# A nanobody against a Chloroflexota thioesterase

The target was a thioesterase from Chloroflexota, possibly a single domain of it.

Target sequence: MREFRYQHEIEVRYGDLDPQGHVNNAKFFTYVEQARISYVIDLGLWEGKSFFDIGFILAEARLTFDSPIHFGQKPQVNVRVSRMGNKSLTMEYLLLDAESGEKFASGESVLVTYDYRSQTAIPIPESWRKVIEEFEGITEEK

Starting nanobody, numbered sequentially rather than by an antibody scheme: QVQLVESGGGLVQPGRSLRLSCAASGYEVSYYIMAWYRQAPGKQRELVASITFRGHEYYADSVKGRFTISRDNGKNTVYLQMNSLKPEDTAVYYCNVLADNYWGQGTQVTVSS

Computed backbone of the complex, before any changes:
Amino acid sequence: MREFRYQHEIEVRYGDLDPQGHVNNAKFFTYVEQARISYVIDLGLWEGKSFFDIGFILAEARLTFDSPIHFGQKPQVNVRVSRMGNKSLTMEYLLLDAESGEKFASGESVLVTYDYRSQTAIPIPESWRKVIEEFEGITEEK
Amino acid sequence: QVQLVESGGGLVQPGRSLRLSCAASGYEVSYYIMAWYRQAPGKQRELVASITFRGHEYYADSVKGRFTISRDNGKNTVYLQMNSLKPEDTAVYYCNVLADNYWGQGTQVTVSS
């Protein structure tokens, strides 16, 4: 497996905590979403000019929770694209404490490229595919 | 016309440092993912380091901790600081926009005793 080449740091907010003082497990999905969006924007895959342009729709997401996140810790979401299909891609996530390296969670999501104007799934644009493949070091066999 | 001109290469002894420069004209480097690649004789071109729109840096394992990519938007220039150079770093170094198909001449770096 290729290394993770992209990281996004998360600020734990007081409102993220459950009554037991741990980050609510549902918030882990929010942290992952923030990291996914950061990845996409930072690689130029979504220009953010209109919600009616080409984008990604989340088709599936799953997380395995390994340990709780406490207030004051600094979660870091490692993000990579592990697989690219014709109209979809799989992202993998690894949530670590930025300071200690403690593993909080891991998981993946499936994203579908979507044209909001035509309201259809579309093939991943070739320019997007090339950027992702080059950034991730993916060599596609023909 | 968009141009990227690499400079700063040379012949150096192992353990020394070099700073490569990539001067851009025709576009602003701050709007692109900028990257340094290298190609040794008989090998495929490989990504060495990249810097994203918001300054996220990536380094290949072979250079991590020794090389630093940076960007000076005021000079429209991208740099690669190469410290603790090894013979394995000998290659032609290229600057480019990530995944772009157009390559300049590059700059030769030779690390030899």
């Amino acid at each position: 497996m290729r290394e993770f080449r992209y990281q996004h740091e998360i600020e734990v907010r007081y409102g993220d905590l459950d009554p037991q003082g741990h980050v609510n497990n549902a918030k882990f999905f929010t942290y992952v979403e923030q990291a996914r969006i950061s990845y996409v924007i930072d690689l130029g895959l979504w220009e953010g000019k209109s919600f009616f342009d080409i984008g990604f729709i989340l088709a599936e997401a799953r997380l395995t929770f390994d340990s709780p996140i406490h207030f004051g810790q600094k979660p870091q979401v490692n993000v990579r694209v592990s697989r690219m299909g014709n109209k979809s891609l799989t992202m993998e996530y690894l949530l670590l404490d930025a300071e200690s390296g403690e593993k909080f969670a891991s998981g993946e999501s499936v994203l579908v490229t979507y044209d909001y104007r035509s309201q259809t799934a579309i093939p991943i644009p070739e320019s997007w595919r090339k950027v992702i493949e080059e950034f991730e070091g993916i060599t596609e066999e023909k | 016309q968009v141009q990227l001109v690499e400079s700063g290469g040379g012949l150096v002894q192992p353990g020394r440092s070099l700073r490569l420069s990539c001067a851009a004209s025709g576009y602003e480097v701050s709007y692109y993912i900028m990257a340094w690649y290298r190609q040794a004789p008989g090998k495929q071109r490989e990504l060495v380091a990249s810097i994203t729109f918001r300054g996220h840096e990536y380094y290949a394992d072979s250079v991590k901790g020794r090389f630093t990519i940076s960007r000076d938007n005021g000079k429209n220039t991208v740099y690669l600081q190469m410290n603790s150079l090894k013979p394995e770093d000998t290659a032609v170094y290229y600057c480019n926009v990530l995944a772009d198909n157009y390559w300049g001449q590059g700059t030769q770096v030779t690390v030899s005793s």

All structures and effects on binding described here were computed, and none has been checked by experiment.

## The CDR2 and CDR3 loops

The first mutant carried Thr52→Asn in the binder's CDR2, a change predicted to decrease affinity for the target. The edit exchanged a branched hydroxyl side chain for an amide. Neither this mutant nor the starting design could be placed reliably on the target, so there were no contacts to explain the loss. The starting design remained the baseline, the best design so far.

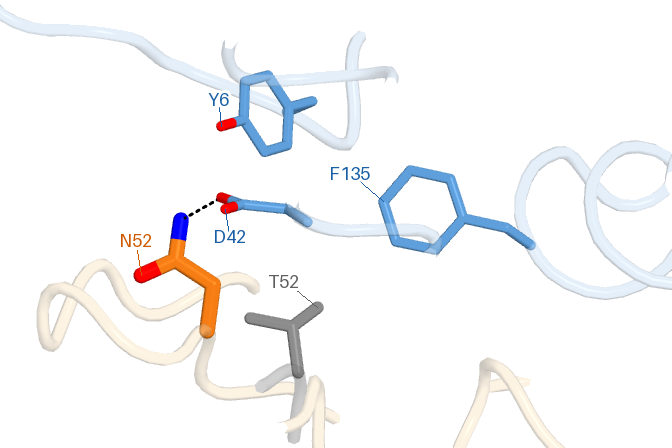
Thr52→Asn with target Tyr6, Asp42 and Phe135, showing the old side chain in gray, the new one in orange and the target's residues in blue. Throughout, dashed lines are the polar contacts of just the one model drawn; the text counts only contacts that most of the models share.

Leu98→Ile, in CDR3, was expected to come out about level with the baseline if tested. It moved a branch closer to the backbone while keeping the side chain's size and hydrophobicity. The binding mode was still undefined, and the edit was not kept.

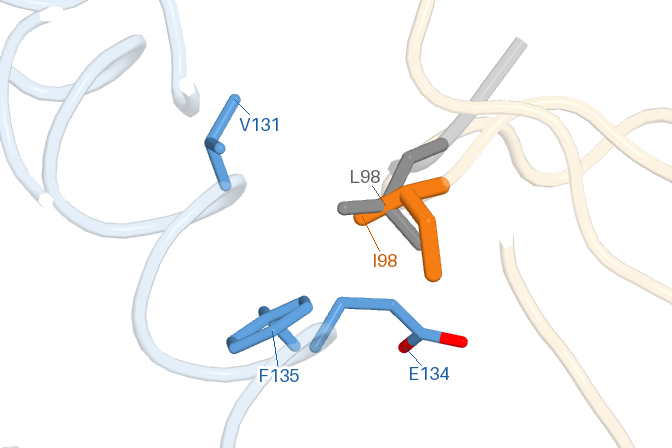
Leu98→Ile with target Val131, Glu134 and Phe135.

For Phe53→Ser together with Tyr58→Trp, both in CDR2, the model expected binding to rise. A credible complex now emerged, with binder Ser53 just grazing target Asp42 and binder Trp58 lying against target Arg5. A small hydroxyl group is a reasonable neighbor for a carboxylate, and an indole offers a broad face to an arginine. Either edit could have been responsible, and both went into the new baseline.

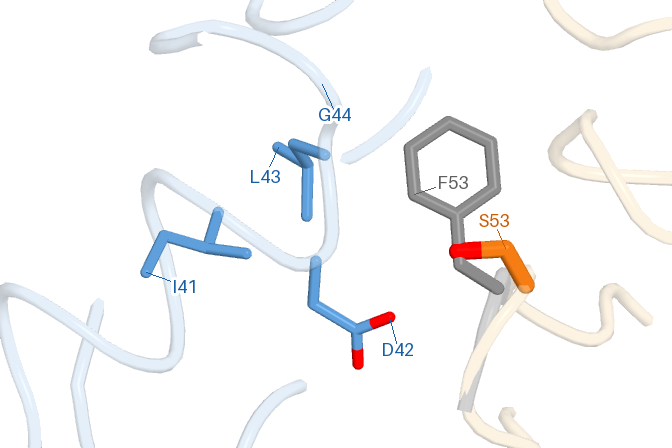
Phe53→Ser with target Ile41, Asp42, Leu43 and Gly44.

The likely effect of Leu98→Phe, as modeled, was much weaker binding. Binder Leu98 had rested against the helical target residues Glu134 and Phe135, and with phenylalanine there the complex lost its defined orientation. Perhaps this arrangement could not accommodate a rigid ring. The leucine stayed.

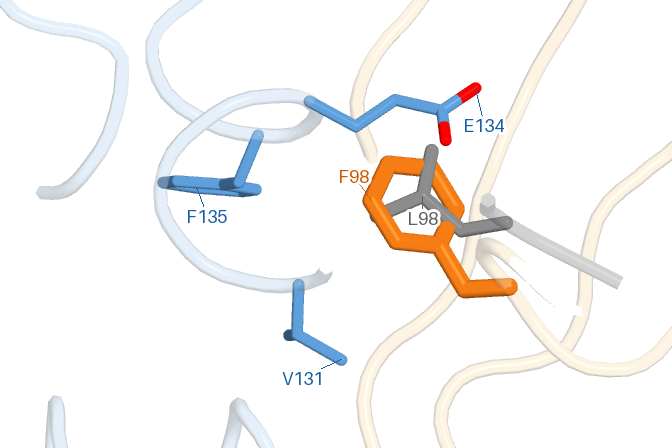
Leu98→Phe with target Val131, Glu134 and Phe135.

Thr52→Asn combined with Leu98→Val was predicted to be beneficial relative to the baseline. The nanobody shifted on the target. Binder Thr52 had touched and hydrogen-bonded to target Asp42, whereas Asn52 lay against target Tyr6 and bonded to the backbone of Gln7, a natural job for an amide beside a strand. The shorter binder Val98 kept target Phe135 but let go of Glu134.

The shift also brought binder Tyr32 against target Asp42, and binder Ile33 against Tyr6 and Asp42. In exchange, binder Tyr37 lost a hydrogen bond to target Glu134, and binder Arg54 lost its contacts with Ile41 and Asp42. Asn52 had been unfavorable in the starting design, so its value may have depended on its surroundings, or Val98 may have supplied the gain. Both edits were carried forward.

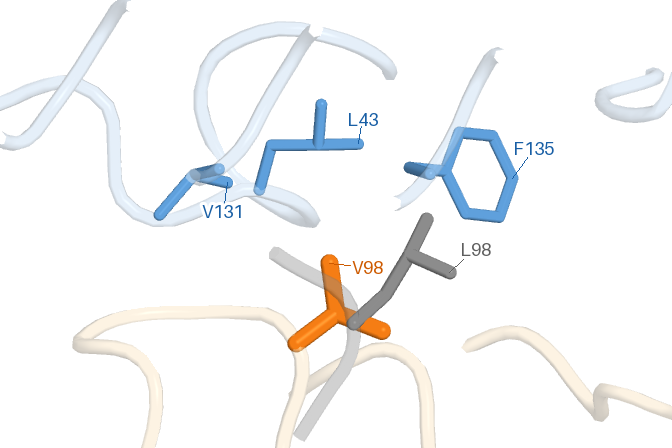
Leu98→Val with target Leu43, Val131 and Phe135, the old binder being superimposed on the new pose.

## CDR1 and the surrounding contacts

Within the binder's CDR1, the paired changes Glu28→Thr and Ile33→Gly were predicted to decrease affinity sharply. Glu28 had made no persistent contact, but Ile33 had touched target Tyr6, Asp42, Leu43 and Phe135, linking a strand to two helices. The mutant no longer settled in a reliable position. Removing that central side chain, and loosening the backbone with glycine, seemed the likelier cause, although the edits were not separated. Neither was kept.

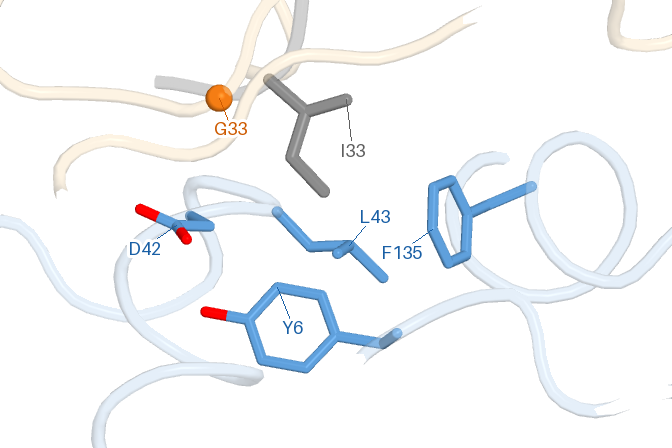
Ile33→Gly with target Tyr6, Asp42, Leu43 and Phe135.

A mutant with Trp58→Tyr and Val98→Ile was expected to come out behind the baseline. Binder Tyr58 retained the contact with target Arg5 and added Phe4, while binder Ile98 retained target Phe135 and added Leu43. Both residues thus touched more of the target, which did not explain the decline. The baseline was unchanged.

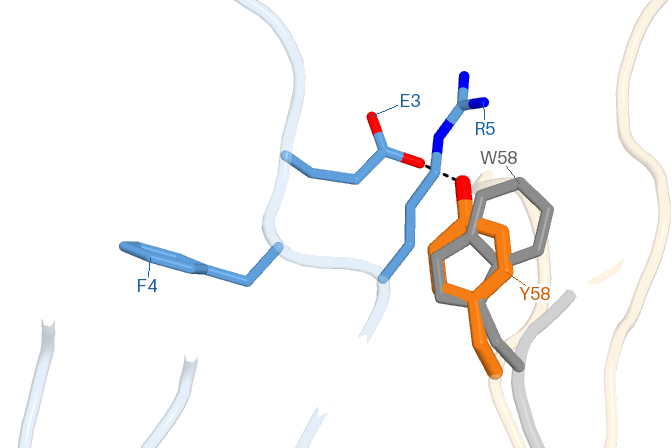
Trp58→Tyr with target Glu3, Phe4 and Arg5.

For Ile33→Leu, the model expected binding to rise substantially. Binder Leu33 still lay against target Tyr6, Asp42 and Phe135 but gave up Leu43, which binder Val98 now took over. Binder Tyr32 came away from target Asp42. Since leucine and isoleucine have the same size, shape was the probable difference: branching farther from the backbone may have let residues 33 and 98 share the hydrophobic surface more comfortably. This mutant became the baseline.

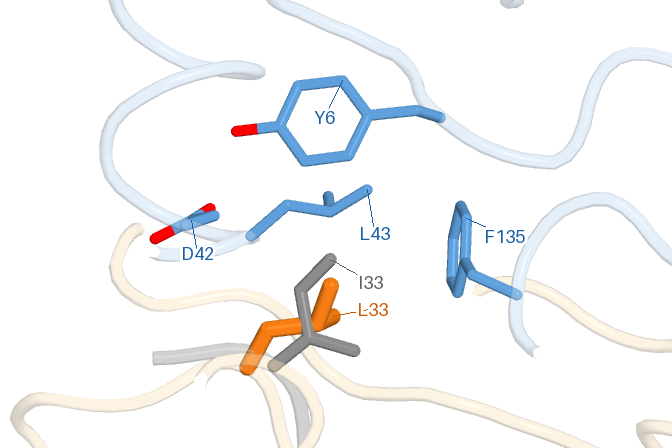
Ile33→Leu with target Tyr6, Asp42, Leu43 and Phe135.

## CDR2 along the target's strands

The modeled effect of Ser50→Gly with His56→Phe was that binding became much weaker. Binder Ser50 had only brushed target Arg5 and Phe135, and glycine made no lasting contact. Binder His56 had rested on target Gln7 and hydrogen-bonded to both Gln7 and Gln76. Phenylalanine, lacking the ring nitrogens for those bonds, only skimmed the two glutamines.

The binder also lost its hydrogen bonds from Tyr37 to the target's Glu134 backbone and from Ser53 to Asp42, along with the contact of Arg54 with target His8. Losing the polar ring was a plausible cause, but the glycine could have contributed. Both edits were dropped.

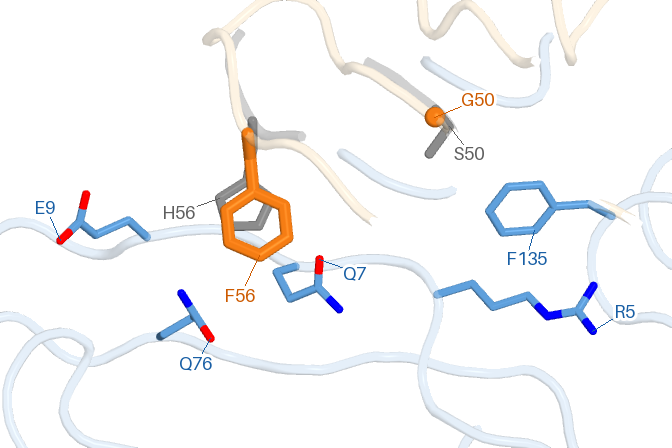
His56→Phe and Ser50→Gly with target Arg5, Gln7, Glu9, Gln76 and Phe135.

Ser50→Asn alone was predicted to be detrimental relative to the baseline. In place of serine's light touch on target Arg5 and Phe135, the asparagine formed a hydrogen bond to the Arg5 backbone. The new bond gave no hint of why the mutant fared worse, though it may not have repaid the cost of taking an amide out of water. Ser50 was retained.

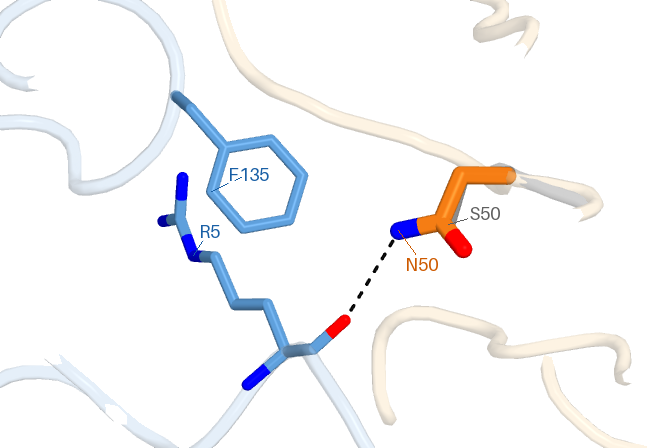
Ser50→Asn with target Arg5 and Phe135.

## Around target Leu43 and Phe135

Within the binder, Val98→Ile, this time by itself, was predicted to decrease affinity greatly. Isoleucine touched the same target residues as valine, Leu43 and Phe135. The visible damage was in CDR2, where binder His56 lost both its hydrogen bond and its packing with target Gln7. One extra carbon may have nudged the whole nanobody enough to spoil a distant contact. The edit was discarded.

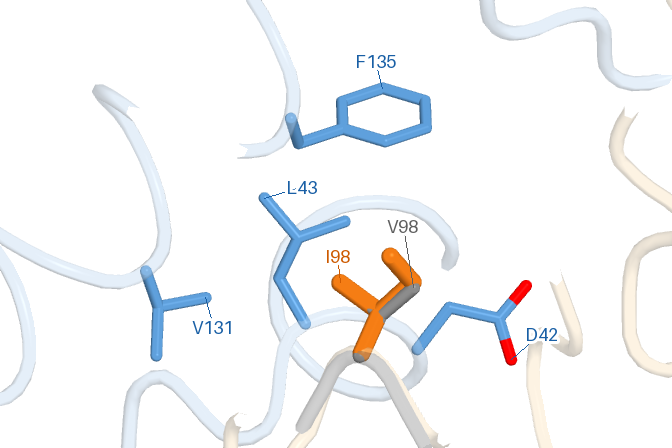
Val98→Ile with target Asp42, Leu43, Val131 and Phe135.

Leu33→Tyr was expected to finish far behind the baseline if tested. The tyrosine kept leucine's target partners, Tyr6, Asp42 and Phe135, and reached Leu43 as well. Binder Arg54 switched from packing against target His8 to hydrogen-bonding with it, and binder His56 left Gln7 for Glu9. The larger ring probably displaced CDR2 along the strand, so Leu33 stayed.

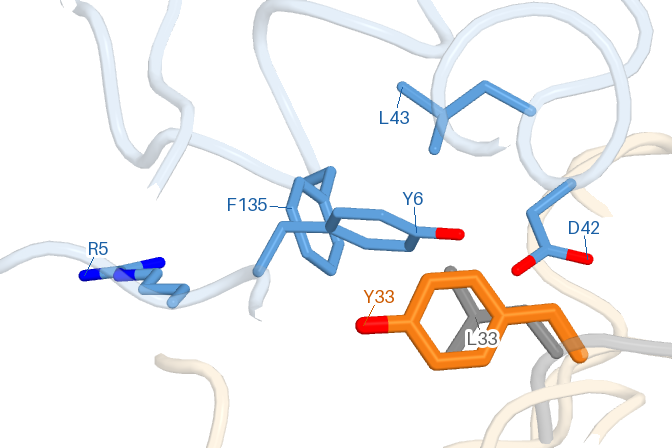
Leu33→Tyr with target Arg5, Tyr6, Asp42, Leu43 and Phe135.

For His56→Lys with Ala99→Phe, the model expected a steep fall in binding. Binder Lys56 still lay against target Gln7 and bonded to Gln76, and it formed a salt bridge with Glu9, but the hydrogen bond to Gln7 was gone. In CDR3, Ala99 had touched target Leu43, whereas Phe99 sat on the loop residue Gly44.

The backbones of binder Leu33 and Ser53 gained hydrogen bonds to target Asp42, while binder Tyr37 lost its bond to the Glu134 backbone. A flexible lysine may have been a poorer anchor than histidine, or the phenylalanine may have been too bulky. Neither edit was adopted.

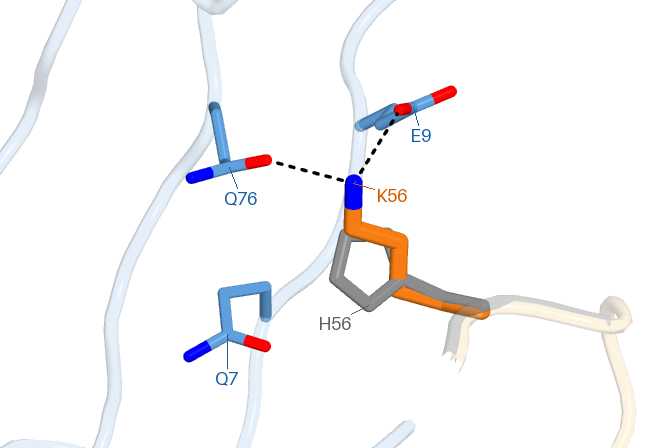
His56→Lys with target Gln7, Glu9 and Gln76.

The likely effect of Val98→Tyr in the model was weaker binding. The ring added target Val131 to valine's contacts with Leu43 and Phe135. Binder Tyr32 returned to target Asp42 and the backbone of binder Leu33 bonded to that residue, but binder Trp58 lost a hydrogen bond to the target's Phe4 backbone. Again, a larger residue here seemed to disturb CDR2. Size was not the whole story, however, since tyrosine cost less than isoleucine had. Val98 was kept.

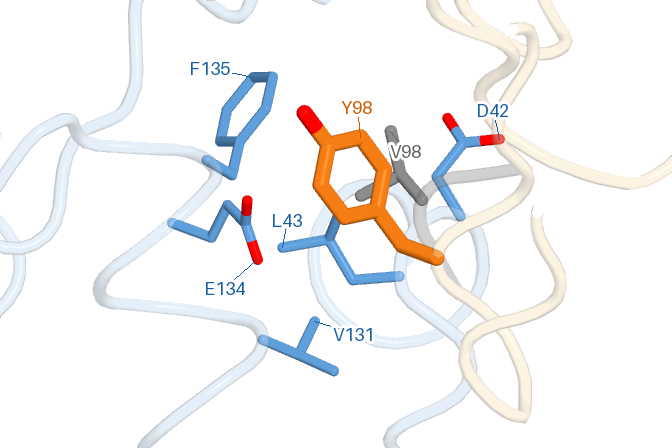
Val98→Tyr with target Asp42, Leu43, Val131, Glu134 and Phe135.

## The target's N-terminal segment

His56→Asn with Trp58→Tyr was predicted to be detrimental relative to the baseline. Binder Asn56 only grazed target Gln7 and Glu9, apparently too short to reproduce histidine's bonds to Gln7 and Gln76. Like tryptophan, binder Tyr58 lay against target Glu3 and Arg5, but it hydrogen-bonded to Glu3 instead of the Phe4 backbone. The bonds from binder Tyr37 to the target's Glu134 backbone and from binder Ser53 to Asp42 also disappeared. The loss could not be assigned to either edit, and both were left out.

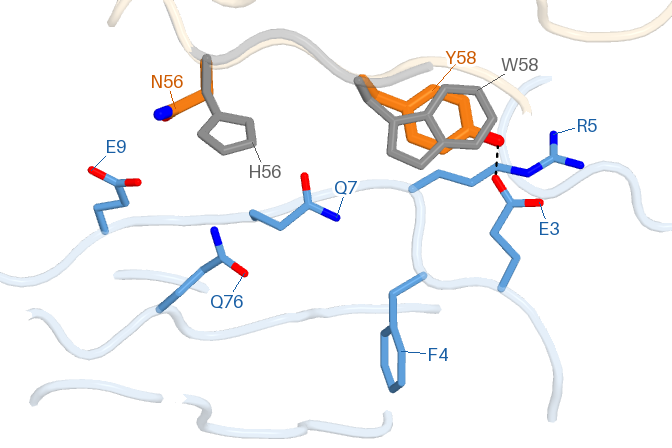
Trp58→Tyr and His56→Asn with target Glu3, Phe4, Arg5, Gln7, Glu9 and Gln76.

## The whole interface

The best design overall carried Ile33→Leu, Thr52→Asn, Phe53→Ser, Tyr58→Trp and Leu98→Val. It was predicted to bind far better than the starting nanobody, and its modeled interface was well defined.

Final sequence: QVQLVESGGGLVQPGRSLRLSCAASGYEVSYYLMAWYRQAPGKQRELVASINSRGHEWYADSVKGRFTISRDNGKNTVYLQMNSLKPEDTAVYYCNVVADNYWGQGTQVTVSS

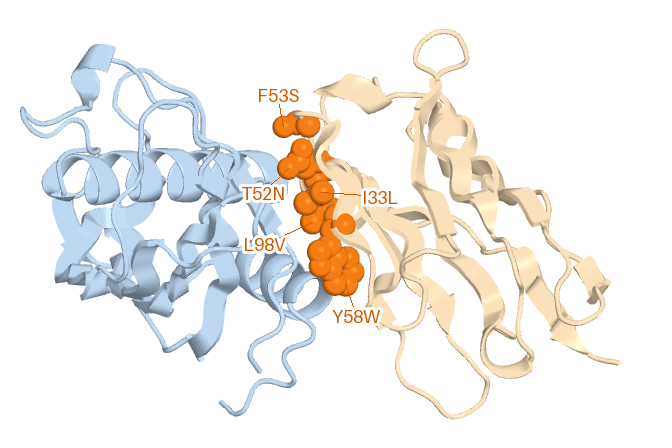
The final complex, with the target in pale blue, the binder in pale orange and the side chains that differ from the start as orange spheres.

The predictions favored compact aliphatic side chains against target Tyr6, Leu43 and Phe135: leucine at binder position 33, valine at 98 and alanine at 99. Leucine over isoleucine at 33 was the clearest gain from a single edit.

Along the target's N-terminal segment, they favored Asn52 bonding to the Gln7 backbone, His56 bridging Gln7 and Gln76, and Trp58 covering Glu3 and Arg5 while bonding to the Phe4 backbone. Nearby, serine suited binder position 50, binder Ser53 bonded to target Asp42, and binder Arg54 rested on target His8. Support for the choices at 52, 53, 56, 58 and 99 came only from paired edits.

The unedited framework completed the interface. Binder Tyr37, Arg45 and Trp103 met target Glu134 with a hydrogen bond, a salt bridge and packing, respectively, and binder Leu47 lay against target Arg5 and Phe135. Binder Asp61 remained close to the like-charged target Glu3, a possible liability that was never explored.

The predictions argued against aromatic rings at binder positions 33 and 98, isoleucine at 98, asparagine at 50 and, less certainly, glycine at 33 or 50. Above all, they disfavored gaining a local contact at the expense of CDR2's hydrogen bonds to the target.